Substitutions in a nanobody directed at a Neoptera ferroxidase

The target is a ferroxidase from Neoptera, with the sequence: MSTIQITRVIGSLLPAFRNAVSARTIAPPLSRKCTTTSDLDPVQYEKACSETLESLSEYFEEIVEQVDHLKMSDISYGDGVLTVNFGPTYGSYVINRQTPNKQIWLSSPTSGPKRYDFVGDVETENGKWIYRHTGETLHELLQKEIKEIAKTNVDFFKLPFSKAS

The starting nanobody, numbered sequentially along its chain, is: QVQLQESGGGLVQPGGSLRLSCAASGSSIIFQWMGWYRQPPGKQREWVATIVKQEIGTYADSVKGRFAISRDNAKNTVYLQMNDLKPEDTAVYYCNAQASDIDSWGQGTQVTVSS

The predicted pose of the binder on its target:
Amino acid sequence: MSTIQITRVIGSLLPAFRNAVSARTIAPPLSRKCTTTSDLDPVQYEKACSETLESLSEYFEEIVEQVDHLKMSDISYGDGVLTVNFGPTYGSYVINRQTPNKQIWLSSPTSGPKRYDFVGDVETENGKWIYRHTGETLHELLQKEIKEIAKTNVDFFKLPFSKAS
Amino acid sequence: QVQLQESGGGLVQPGGSLRLSCAASGSSIIFQWMGWYRQPPGKQREWVATIVKQEIGTYADSVKGRFAISRDNAKNTVYLQMNDLKPEDTAVYYCNAQASDIDSWGQGTQVTVSS
């Protein structure tokens, strides 16, 4: 297997990482999408991604149902795209599968676009979605941002693939 | 293979407006993300705005309410309407487009806000 030796030359530098070091010509080898930390086959990726997005969809429904100022929110999930519209004041989240990259892509109205890689073991239901530039997980970001929008405590860490054991 | 061409930059007085455009060529795909980043003098490149394929835009706090992002998927073009410009908006503005394994950047367009 020669995949460990692949340097991920095409698209290997993430925009956010390149922005963080744009004043320098150094191209760190680990700034690229690393297949060794997300060695998922397509079936494993589909399972992890689908369970993540389905659980997020269900939990966002619960949050908006329980929070008076969010009751007019619109949550839709289909074809691997989760859209959470909190209205004009709080904006919309778009969270989608990105099968060719085996990633989840997030567009946050608060913090902008982020790509997440899976780390962990799908077969044991143990893993998380990581933003490589900071190490923050998808669920950590949502925990922080949705708490501010909802004005109450939330618990994204009870959901599947929100943490590794 | 995908090439991004920015236009619309220039010199403008504080309080003025500019409209940036960025057209993608070399592919007819509809990008999942199109957006704008900027690099102020002596600072790191920072995110400005992103618009997804579904035409939902998101903005950095520093530009909310003043900037509006839009896209024309048929033309593979993204726009940034910049209103109420301030000296701190002075930067090189870069277009970015992403889909699948494609992560393309334009060469940048200078925006200078100065009296």
């Amino acid at each position: 297997m020669s995949t460990i030796q692949i340097t991920r030359v095409i698209g290997s530098l993430l925009p956010a990482f390149r922005n963080a070091v744009s004043a320098r010509t150094i191209a760190p080898p680990l700034s690229r999408k690393c297949t060794t930390t997300s060695d998922l086959d397509p079936v494993q990726y589909e399972k992890a991604c689908s369970e993540t997005l389905e659980s997020l969809s269900e939990y966002f429904e619960e949050i908006v149902e329980q929070v008076d100022h969010l009751k007019m929110s619109d949550i839709s999930y289909g074809d691997g795209v989760l859209t959470v519209n909190f209205g004009p004041t709080y904006g919309s989240y778009v969270i989608n599968r990105q099968t060719p990259n085996k990633q989840i892509w997030l567009s946050s109205p608060t913090s902008g676009p982020k790509r997440y890689d899976f780390v962990g073991d799908v077969e044991t239901e143990n893993g998380k979605w990581i933003y490589r530039h900071t190490g923050e997980t998808l669920h950590e970001l949502l925990q922080k941002e949705i708490k501010e929008i909802a004005k109450t405590n939330v618990d994204f860490f009870k959901l599947p693939f929100s943490k590794a054991s | 293979q995908v090439q991004l061409q920015e236009s619309g930059g220039g010199l403008v007085q504080p309080g003025g407006s500019l409209r940036l455009s960025c057209a993608a060529s070399g592919s007819s795909i509809i990008f999942q993300w199109m957006g704008w980043y900027r690099q102020p003098p002596g600072k790191q490149r920072e995110w400005v705005a992103t618009i997804v394929k579904q035409e939902i835009g998101t903005y950095a706090d520093s530009v909310k309410g003043r900037f509006a992002i839009s896209r024309d998927n048929a033309k593979n073009t993204v726009y940034l309407q910049m209103n109420d410009l301030k000296p701190e908006d002075t930067a090189v503005y870069y277009c970015n487009a992403q889909a699948s394994d494609i992560d393309s950047w334009g060469q940048g367009t200078q925006v200078t806000v100065s009296s």

All structures and outcomes described here are computed, and none has been checked by experiment.

Candidate 1 carries T58S in CDR2 of the binder, where Thr58 rests against target Ser108 and Pro109. It is superior by the score and becomes the parent sequence. Ser58 keeps only the Pro109 contact, the pose shifts, and binder Ile56 leaves target Ser92. Removing a methyl group may let the binder settle differently against this target loop, but the contacts do not explain the gain.

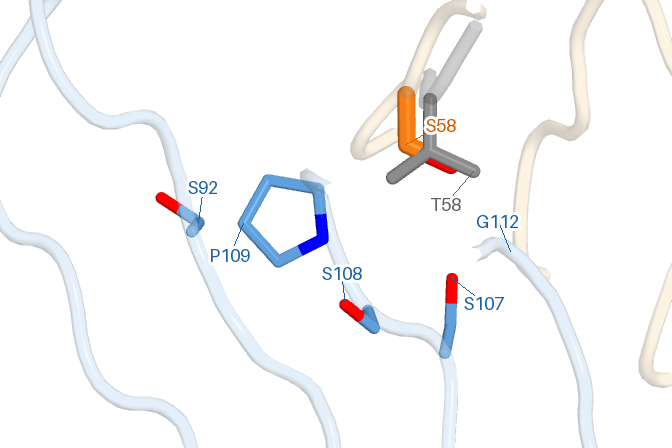
T58S, with the old side chain in gray, the new one in orange, and target residues including Ser108 and Pro109 in blue. The close-ups each come from a single predicted structure, whose polar contacts are dashed; the description keeps to bonds found in a majority of the models.

Candidate 2 makes T50F+Q54L in CDR2, where Thr50 lies against target Pro113 and Gln54 grazes target Val81 and Val94. The result is a large predicted loss. The binder docks differently, with Phe50 on target Ser107, Ser108 and Pro109, and Leu54 on target Asn85. A phenyl ring may be too bulky beside Pro113, although either substitution could be responsible.

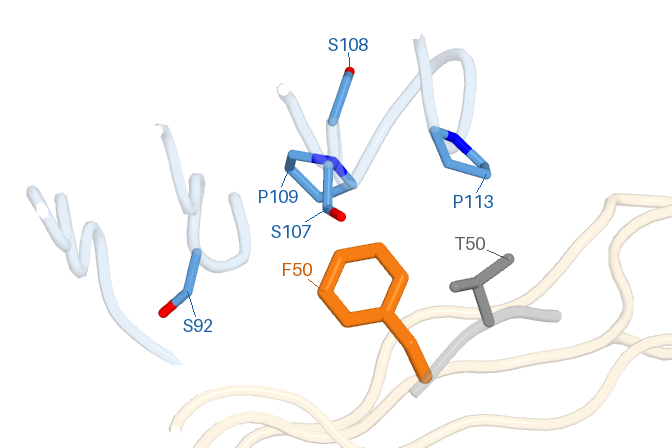
T50F with target Ser107, Ser108, Pro109 and Pro113.

Candidate 3 combines Q32L+S58R. In CDR1, Gln32 hydrogen-bonds to target Asn96 and leans on Trp105, while binder Ser58 touches target Pro109. This is a far poorer predicted binder. In its new orientation, Leu32 has no stable partner and Arg58 meets target Thr110. Leucine cannot replace the amide's hydrogen bond, and the length of arginine may add to the disruption.

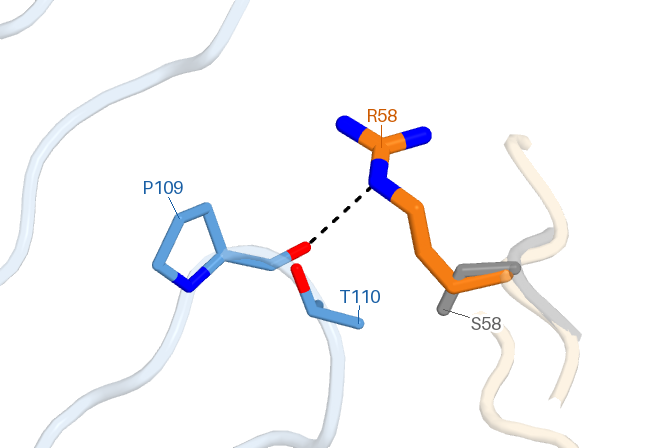
S58R near target Pro109 and Thr110, with the earlier binder superposed on the new pose.

Candidate 4 introduces T50I+S100R. Thr50 contacts target Pro113, and the backbone of Ser100, in CDR3, hydrogen-bonds to target Asn101 and Arg115. The pair is markedly inferior by the score. Ile50 retains Pro113 in a different pose, while Arg100 forms a salt bridge with target Asp79, bonds to its backbone and presses against target Arg97. The acid may draw CDR3 out of place, to a spot where like charges repel.

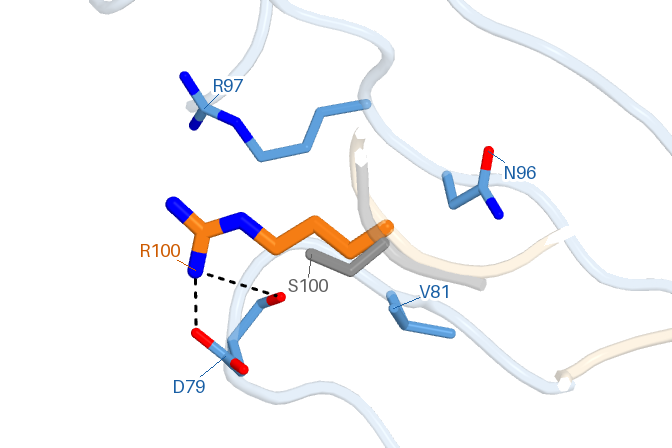
S100R near target Asp79 and Arg97, with the earlier binder superposed on the new pose.

Candidate 5 is S58D+Q98D. Ser58 sits on target Pro109, and binder Gln98, in CDR3, lies against target Trp105 and hydrogen-bonds to Arg115. A large predicted loss follows, and the binder cannot be placed reliably. An acid might seem suited to Arg115, but aspartate is shorter than glutamine and costly to bury, a possible problem at either site.

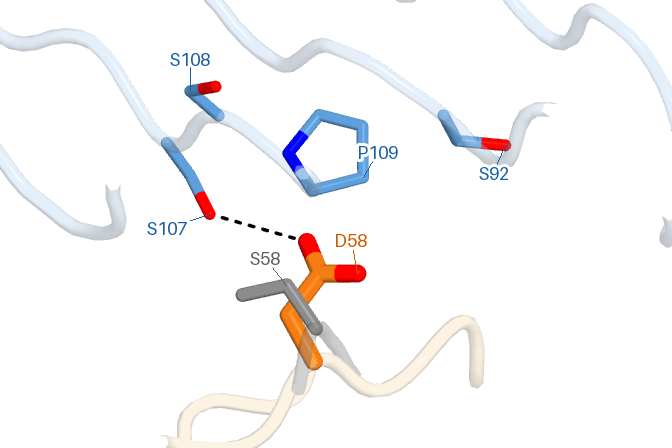
S58D with target Ser92, Ser107, Ser108 and Pro109.

Candidate 6 carries W33H+D101N. Trp33, in CDR1, spans target Trp105, Pro113, Lys114 and Arg115, whereas Asp101, in CDR3, only brushes target Asn101. It is a much poorer predicted binder, with no dependable arrangement of the complex. The smaller, more polar histidine may cover this patch inadequately, though its effect is not isolated.

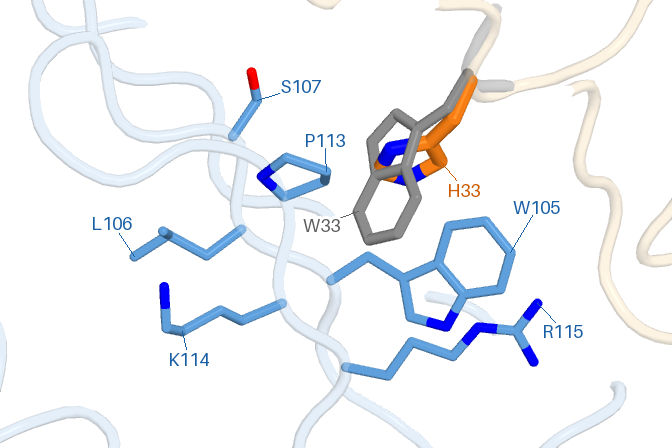
W33H near target Trp105, Pro113 and Arg115, with the variant superposed on the earlier pose.

Candidate 7 makes Q32P+S58T, replacing the glutamine that engages target Asn96 and Trp105 and the serine beside target Pro109. It is far inferior by the score. The binder reorients, leaving Thr58 on Pro109 but bringing Pro32 to target Val81. Threonine has already ranked below serine here, and proline probably adds a cost by removing the amide and constraining CDR1.

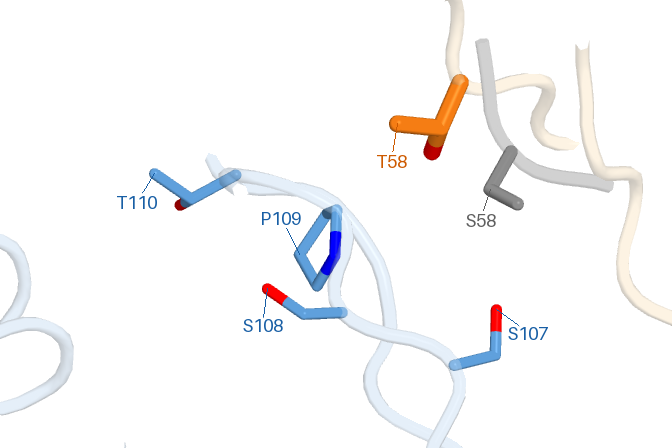
S58T with target Ser107, Ser108, Pro109 and Thr110.

Candidate 8 pairs S58D+S100I. Ser58 contacts target Pro109, and Ser100 bonds through its backbone to target Asn101 and Arg115. The predicted loss is large, and no trustworthy pose emerges. Sharing Asp58 with candidate 5 casts suspicion on the charge, but a branched isoleucine in CDR3 could also contribute.

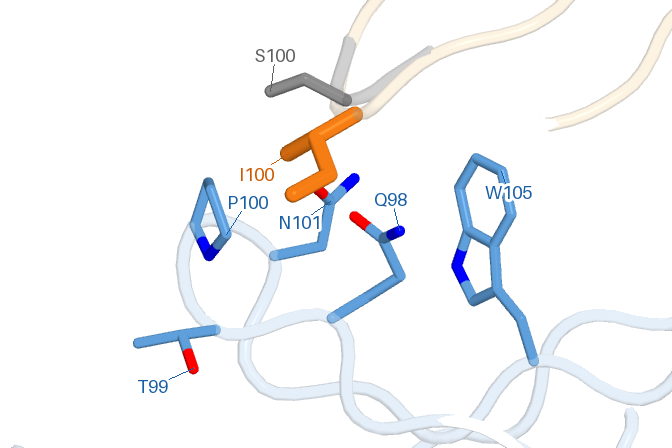
S100I near target Gln98, Pro100 and Asn101, with the variant superposed on the earlier pose.

Candidate 9 changes CDR2 by Q54E+I56L. Gln54 lightly touches target Val81 and Val94, and Ile56 rests on that same Val94. The outcome is a far poorer predicted binder. It docks differently, and neither new residue holds a lasting contact. These nonpolar strand residues may disfavor a nearby charge, or may fit the shape of isoleucine better than that of leucine.

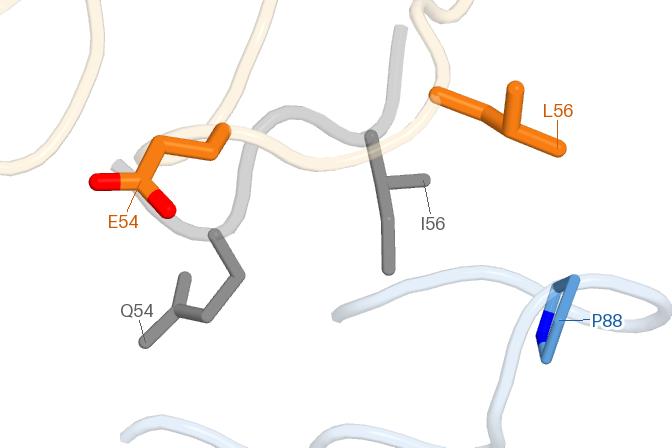
Q54E+I56L with target Pro88, the earlier binder superposed on the new pose.

Candidate 10 is W33M+Q54S. Trp33 covers target Trp105 and Pro113 through Arg115, while Gln54 skims target Val81 and Val94. This gives a large predicted loss. In an altered pose, Met33 lies on target Val94 and Ser107, and Ser54 hardly reaches target Asn85. Together with candidate 6, this suggests that binder position 33 needs a hydrophobic ring, although both candidates carry a second substitution.

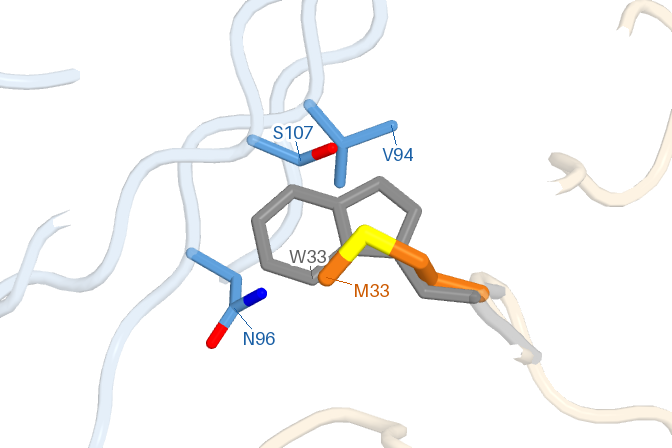
W33M near target Val94, Asn96 and Ser107, with the earlier binder superposed on the new pose.

Candidate 11 places T50R+Y59G in CDR2, where Thr50 meets target Pro113 and Tyr59 has marginal contact with target Pro109. It is greatly inferior by the score and yields no reliable complex. Arginine may not fit against Pro113, and replacing tyrosine with glycine may loosen the binder's own structure.

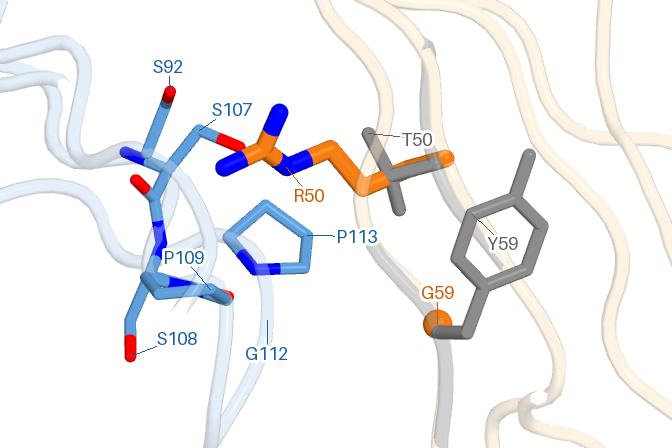
T50R+Y59G near target Pro109 and Pro113, with the variant superposed on the earlier pose.

Candidate 12 combines S58Y+I102F. Ser58 touches target Pro109, and Ile102, in CDR3, just reaches target Arg115. It proves a much poorer predicted binder. Tyr58 hydrogen-bonds to the backbone of target Ser92 and lies along Ser107 to Pro109, while Phe102 finds no consistent partner. The pose shifts, separating binder Thr50 from target Pro113 and binder Ile56 from target Val94. The tyrosine may win its contacts at its neighbors' expense.

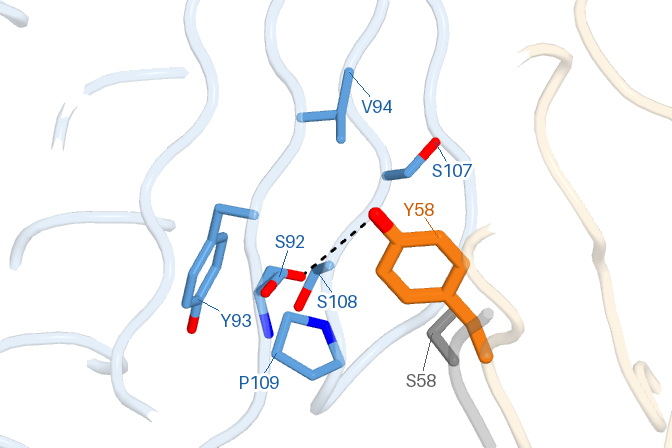
S58Y with target Ser92, Val94 and Ser107 through Pro109.

Candidate 13 carries S100F alone, at the serine whose backbone bonds to target Asn101 and Arg115. The substitution brings a large predicted loss. Phe100 keeps the Asn101 bond and contacts target Pro100, but the Arg115 bond disappears, and binder Thr50 leaves target Pro113 as the pose shifts. A bulky ring in CDR3 seems to disturb packing elsewhere in the interface.

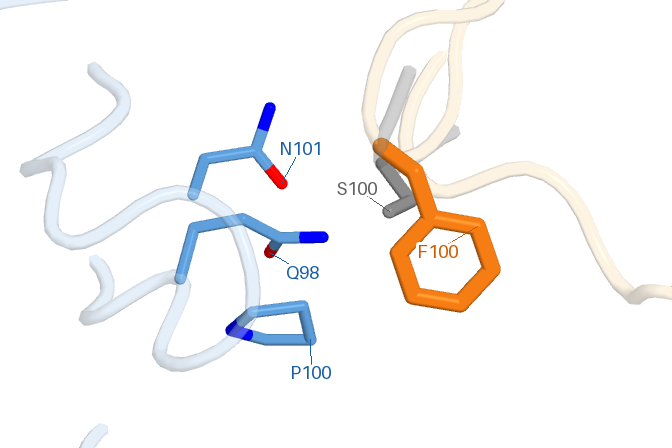
S100F with target Gln98, Pro100 and Asn101.

Candidate 14 makes E55M+S58N in CDR2. Glu55 has no persistent target contact, and Ser58 rests on target Pro109. It is a better predicted binder, and both substitutions enter the parent sequence. Asn58 hydrogen-bonds to target Ser107 and the Ser92 backbone while touching Ser108 and Pro109. With a shift in pose, binder Gln54 settles on target Val81 and binder Ile56 on target Ser92. The compact amide plausibly suits this polar site. Met55 remains unengaged, but removal of the glutamate's charge may also matter.

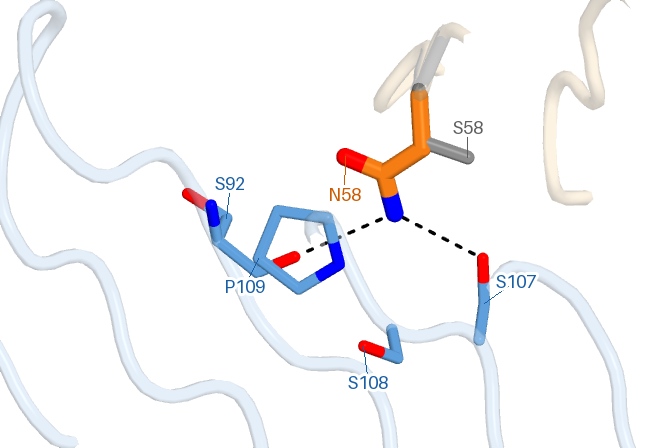
S58N near target Ser92 and Ser107 through Pro109, with the earlier binder superposed on the new pose.

Candidate 15 introduces W33F+S100P. Trp33 lies across target Trp105, Pro113, Lys114 and Arg115, and Ser100 now touches target Pro100 and bonds through its backbone to Asn101. The result is a predicted gain, and this becomes the parent sequence. Phe33 contacts target Trp105, Leu106 and Pro113. Binder Pro100 gives up the hydrogen bond and nestles against target Gln98 and Pro100, while binder Asp103 gains a salt bridge to target Arg115. The smaller ring may preserve the essential packing and proline may steady CDR3, but their contributions cannot be separated.

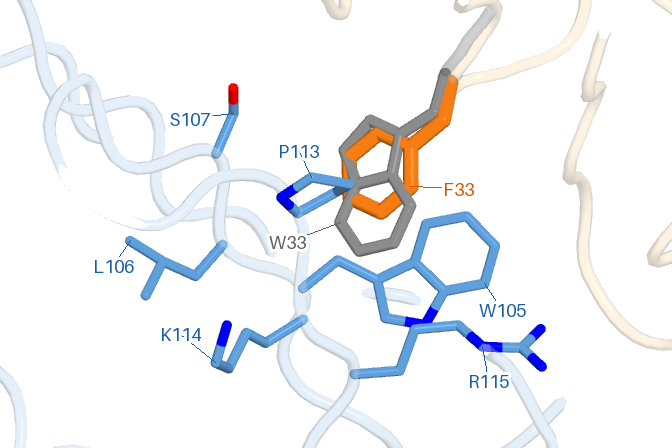
W33F with target Trp105, Leu106, Pro113 and Arg115.

Candidate 16 is N58D+A99S. Asn58 hydrogen-bonds to target Ser92 and Ser107, and Ala99, in CDR3, makes only glancing contact with target Trp105 and Arg115. It is far inferior by the score. In a different pose, Asp58 lies on target Pro113 and forms a salt bridge with Lys114, while the Ser99 backbone bonds to target Gln98. The new charge may be what redirects the binder.

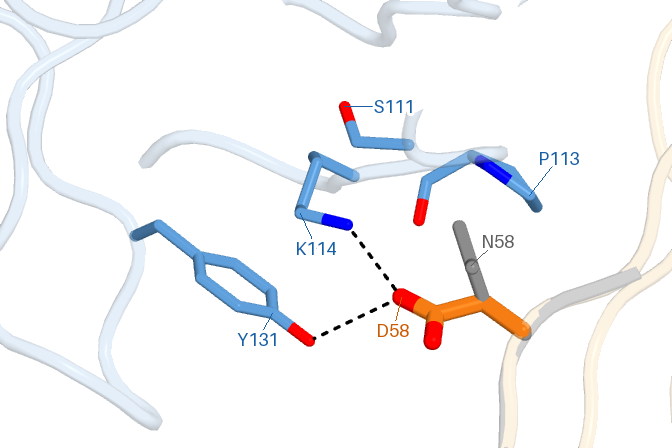
N58D near target Pro113, Lys114 and Tyr131, with the earlier binder superposed on the new pose.

Candidate 17 carries N58D by itself, replacing the amide that bonds to target Ser92 and Ser107 and touches Ser108 and Pro109. The predicted loss is again large, so A99S is not needed to produce it. The binder reorients, with Asp58 against target Gly112 and Pro113 and paired with Lys114. Aspartate matches asparagine in size, but its charged side chain cannot donate a hydrogen bond. That probably makes it unsuitable for the original site, and the salt bridge does not compensate.

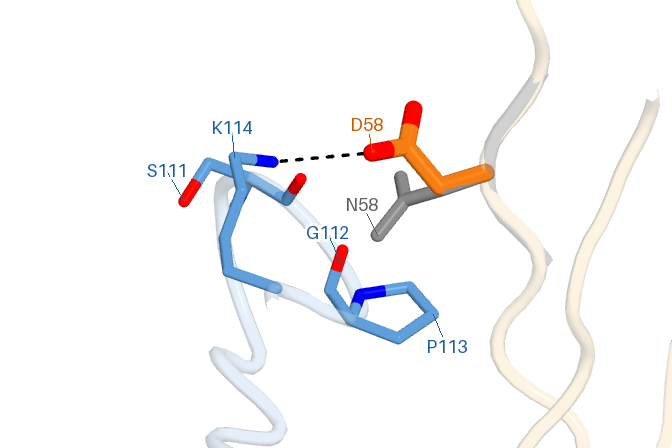
N58D near target Gly112, Pro113 and Lys114, with the earlier binder superposed on the new pose.

Candidate 18 makes Q54F in CDR2, where Gln54 rests on target Val81. It is a far poorer predicted binder. Phe54 still touches Val81, but contacts change elsewhere. Binder Gln32 gains a hydrogen bond to target Gln98, and the binder's Ile102 backbone gains one to target Arg115. Meanwhile, binder Phe33 loses target Leu106, binder Pro100 loses target Gln98, and the salt bridge from binder Asp103 breaks. These losses may outweigh the new bonds, although the local contact does not explain why they occur.

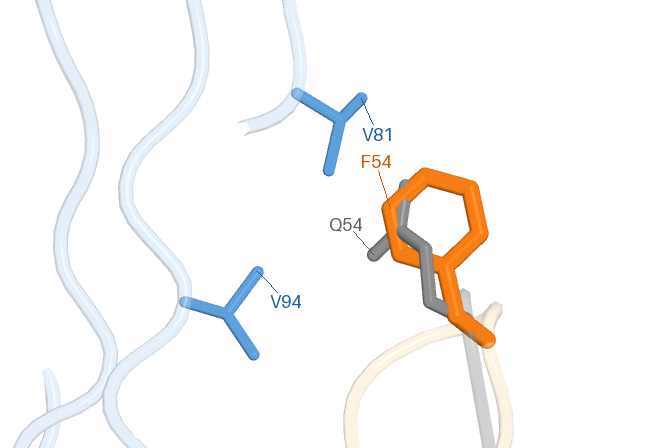
Q54F with target Val81 and Val94.

The best design is candidate 15, which differs from the start by W33F+E55M+T58N+S100P. It is far superior to the start by the score, has a confidently predicted interface, and has the sequence: QVQLQESGGGLVQPGGSLRLSCAASGSSIIFQFMGWYRQPPGKQREWVATIVKQMIGNYADSVKGRFAISRDNAKNTVYLQMNDLKPEDTAVYYCNAQAPDIDSWGQGTQVTVSS

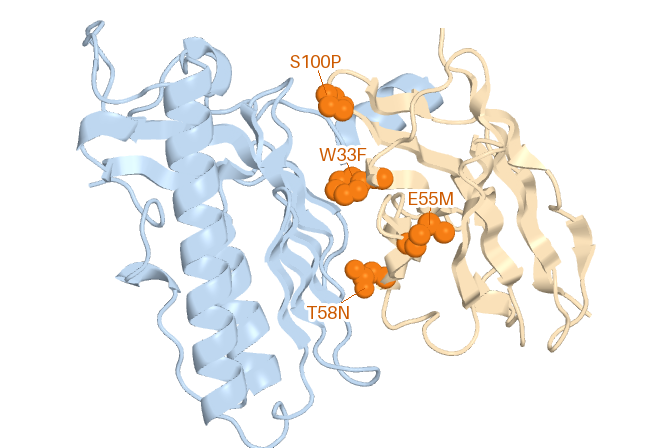
The whole final complex, with the target in pale blue, the binder in pale orange and the side chains of W33F+E55M+T58N+S100P as orange spheres.

The predictions favor a binder that covers the target's strand surface around Trp105 and Pro113 and holds the adjoining loops. A hydrophobic aromatic ring suits binder position 33, flanked by Gln32 and Gln98, which both lean on target Trp105 and hydrogen-bond to target Asn96 and Arg115, respectively. Binder position 58 favors a compact, neutral, polar side chain, with asparagine reaching target Ser92 and Ser107. Position 100 favors a small residue, either serine or, alongside Phe33, proline.

The best design also keeps Thr50 on target Pro113, Val52 and Ile56 on target Val94, Gln54 on target Val81, and Asp103 paired with target Arg115. In the binder's framework, Trp47 lies on target Ser111 through Pro113 and Lys64 bonds to the backbone of target Pro109, though neither is varied here.

The clearest things to avoid are aspartate at binder position 58 and phenylalanine at 54 or 100, each a large predicted loss on its own. Paired substitutions argue less firmly against enlarging position 50, placing arginine or tyrosine at 58, or replacing the glutamines at 32 and 98. Above all, the predictions favor refining the existing pose: every candidate that docks in a different way fares far worse, even when it gains a salt bridge.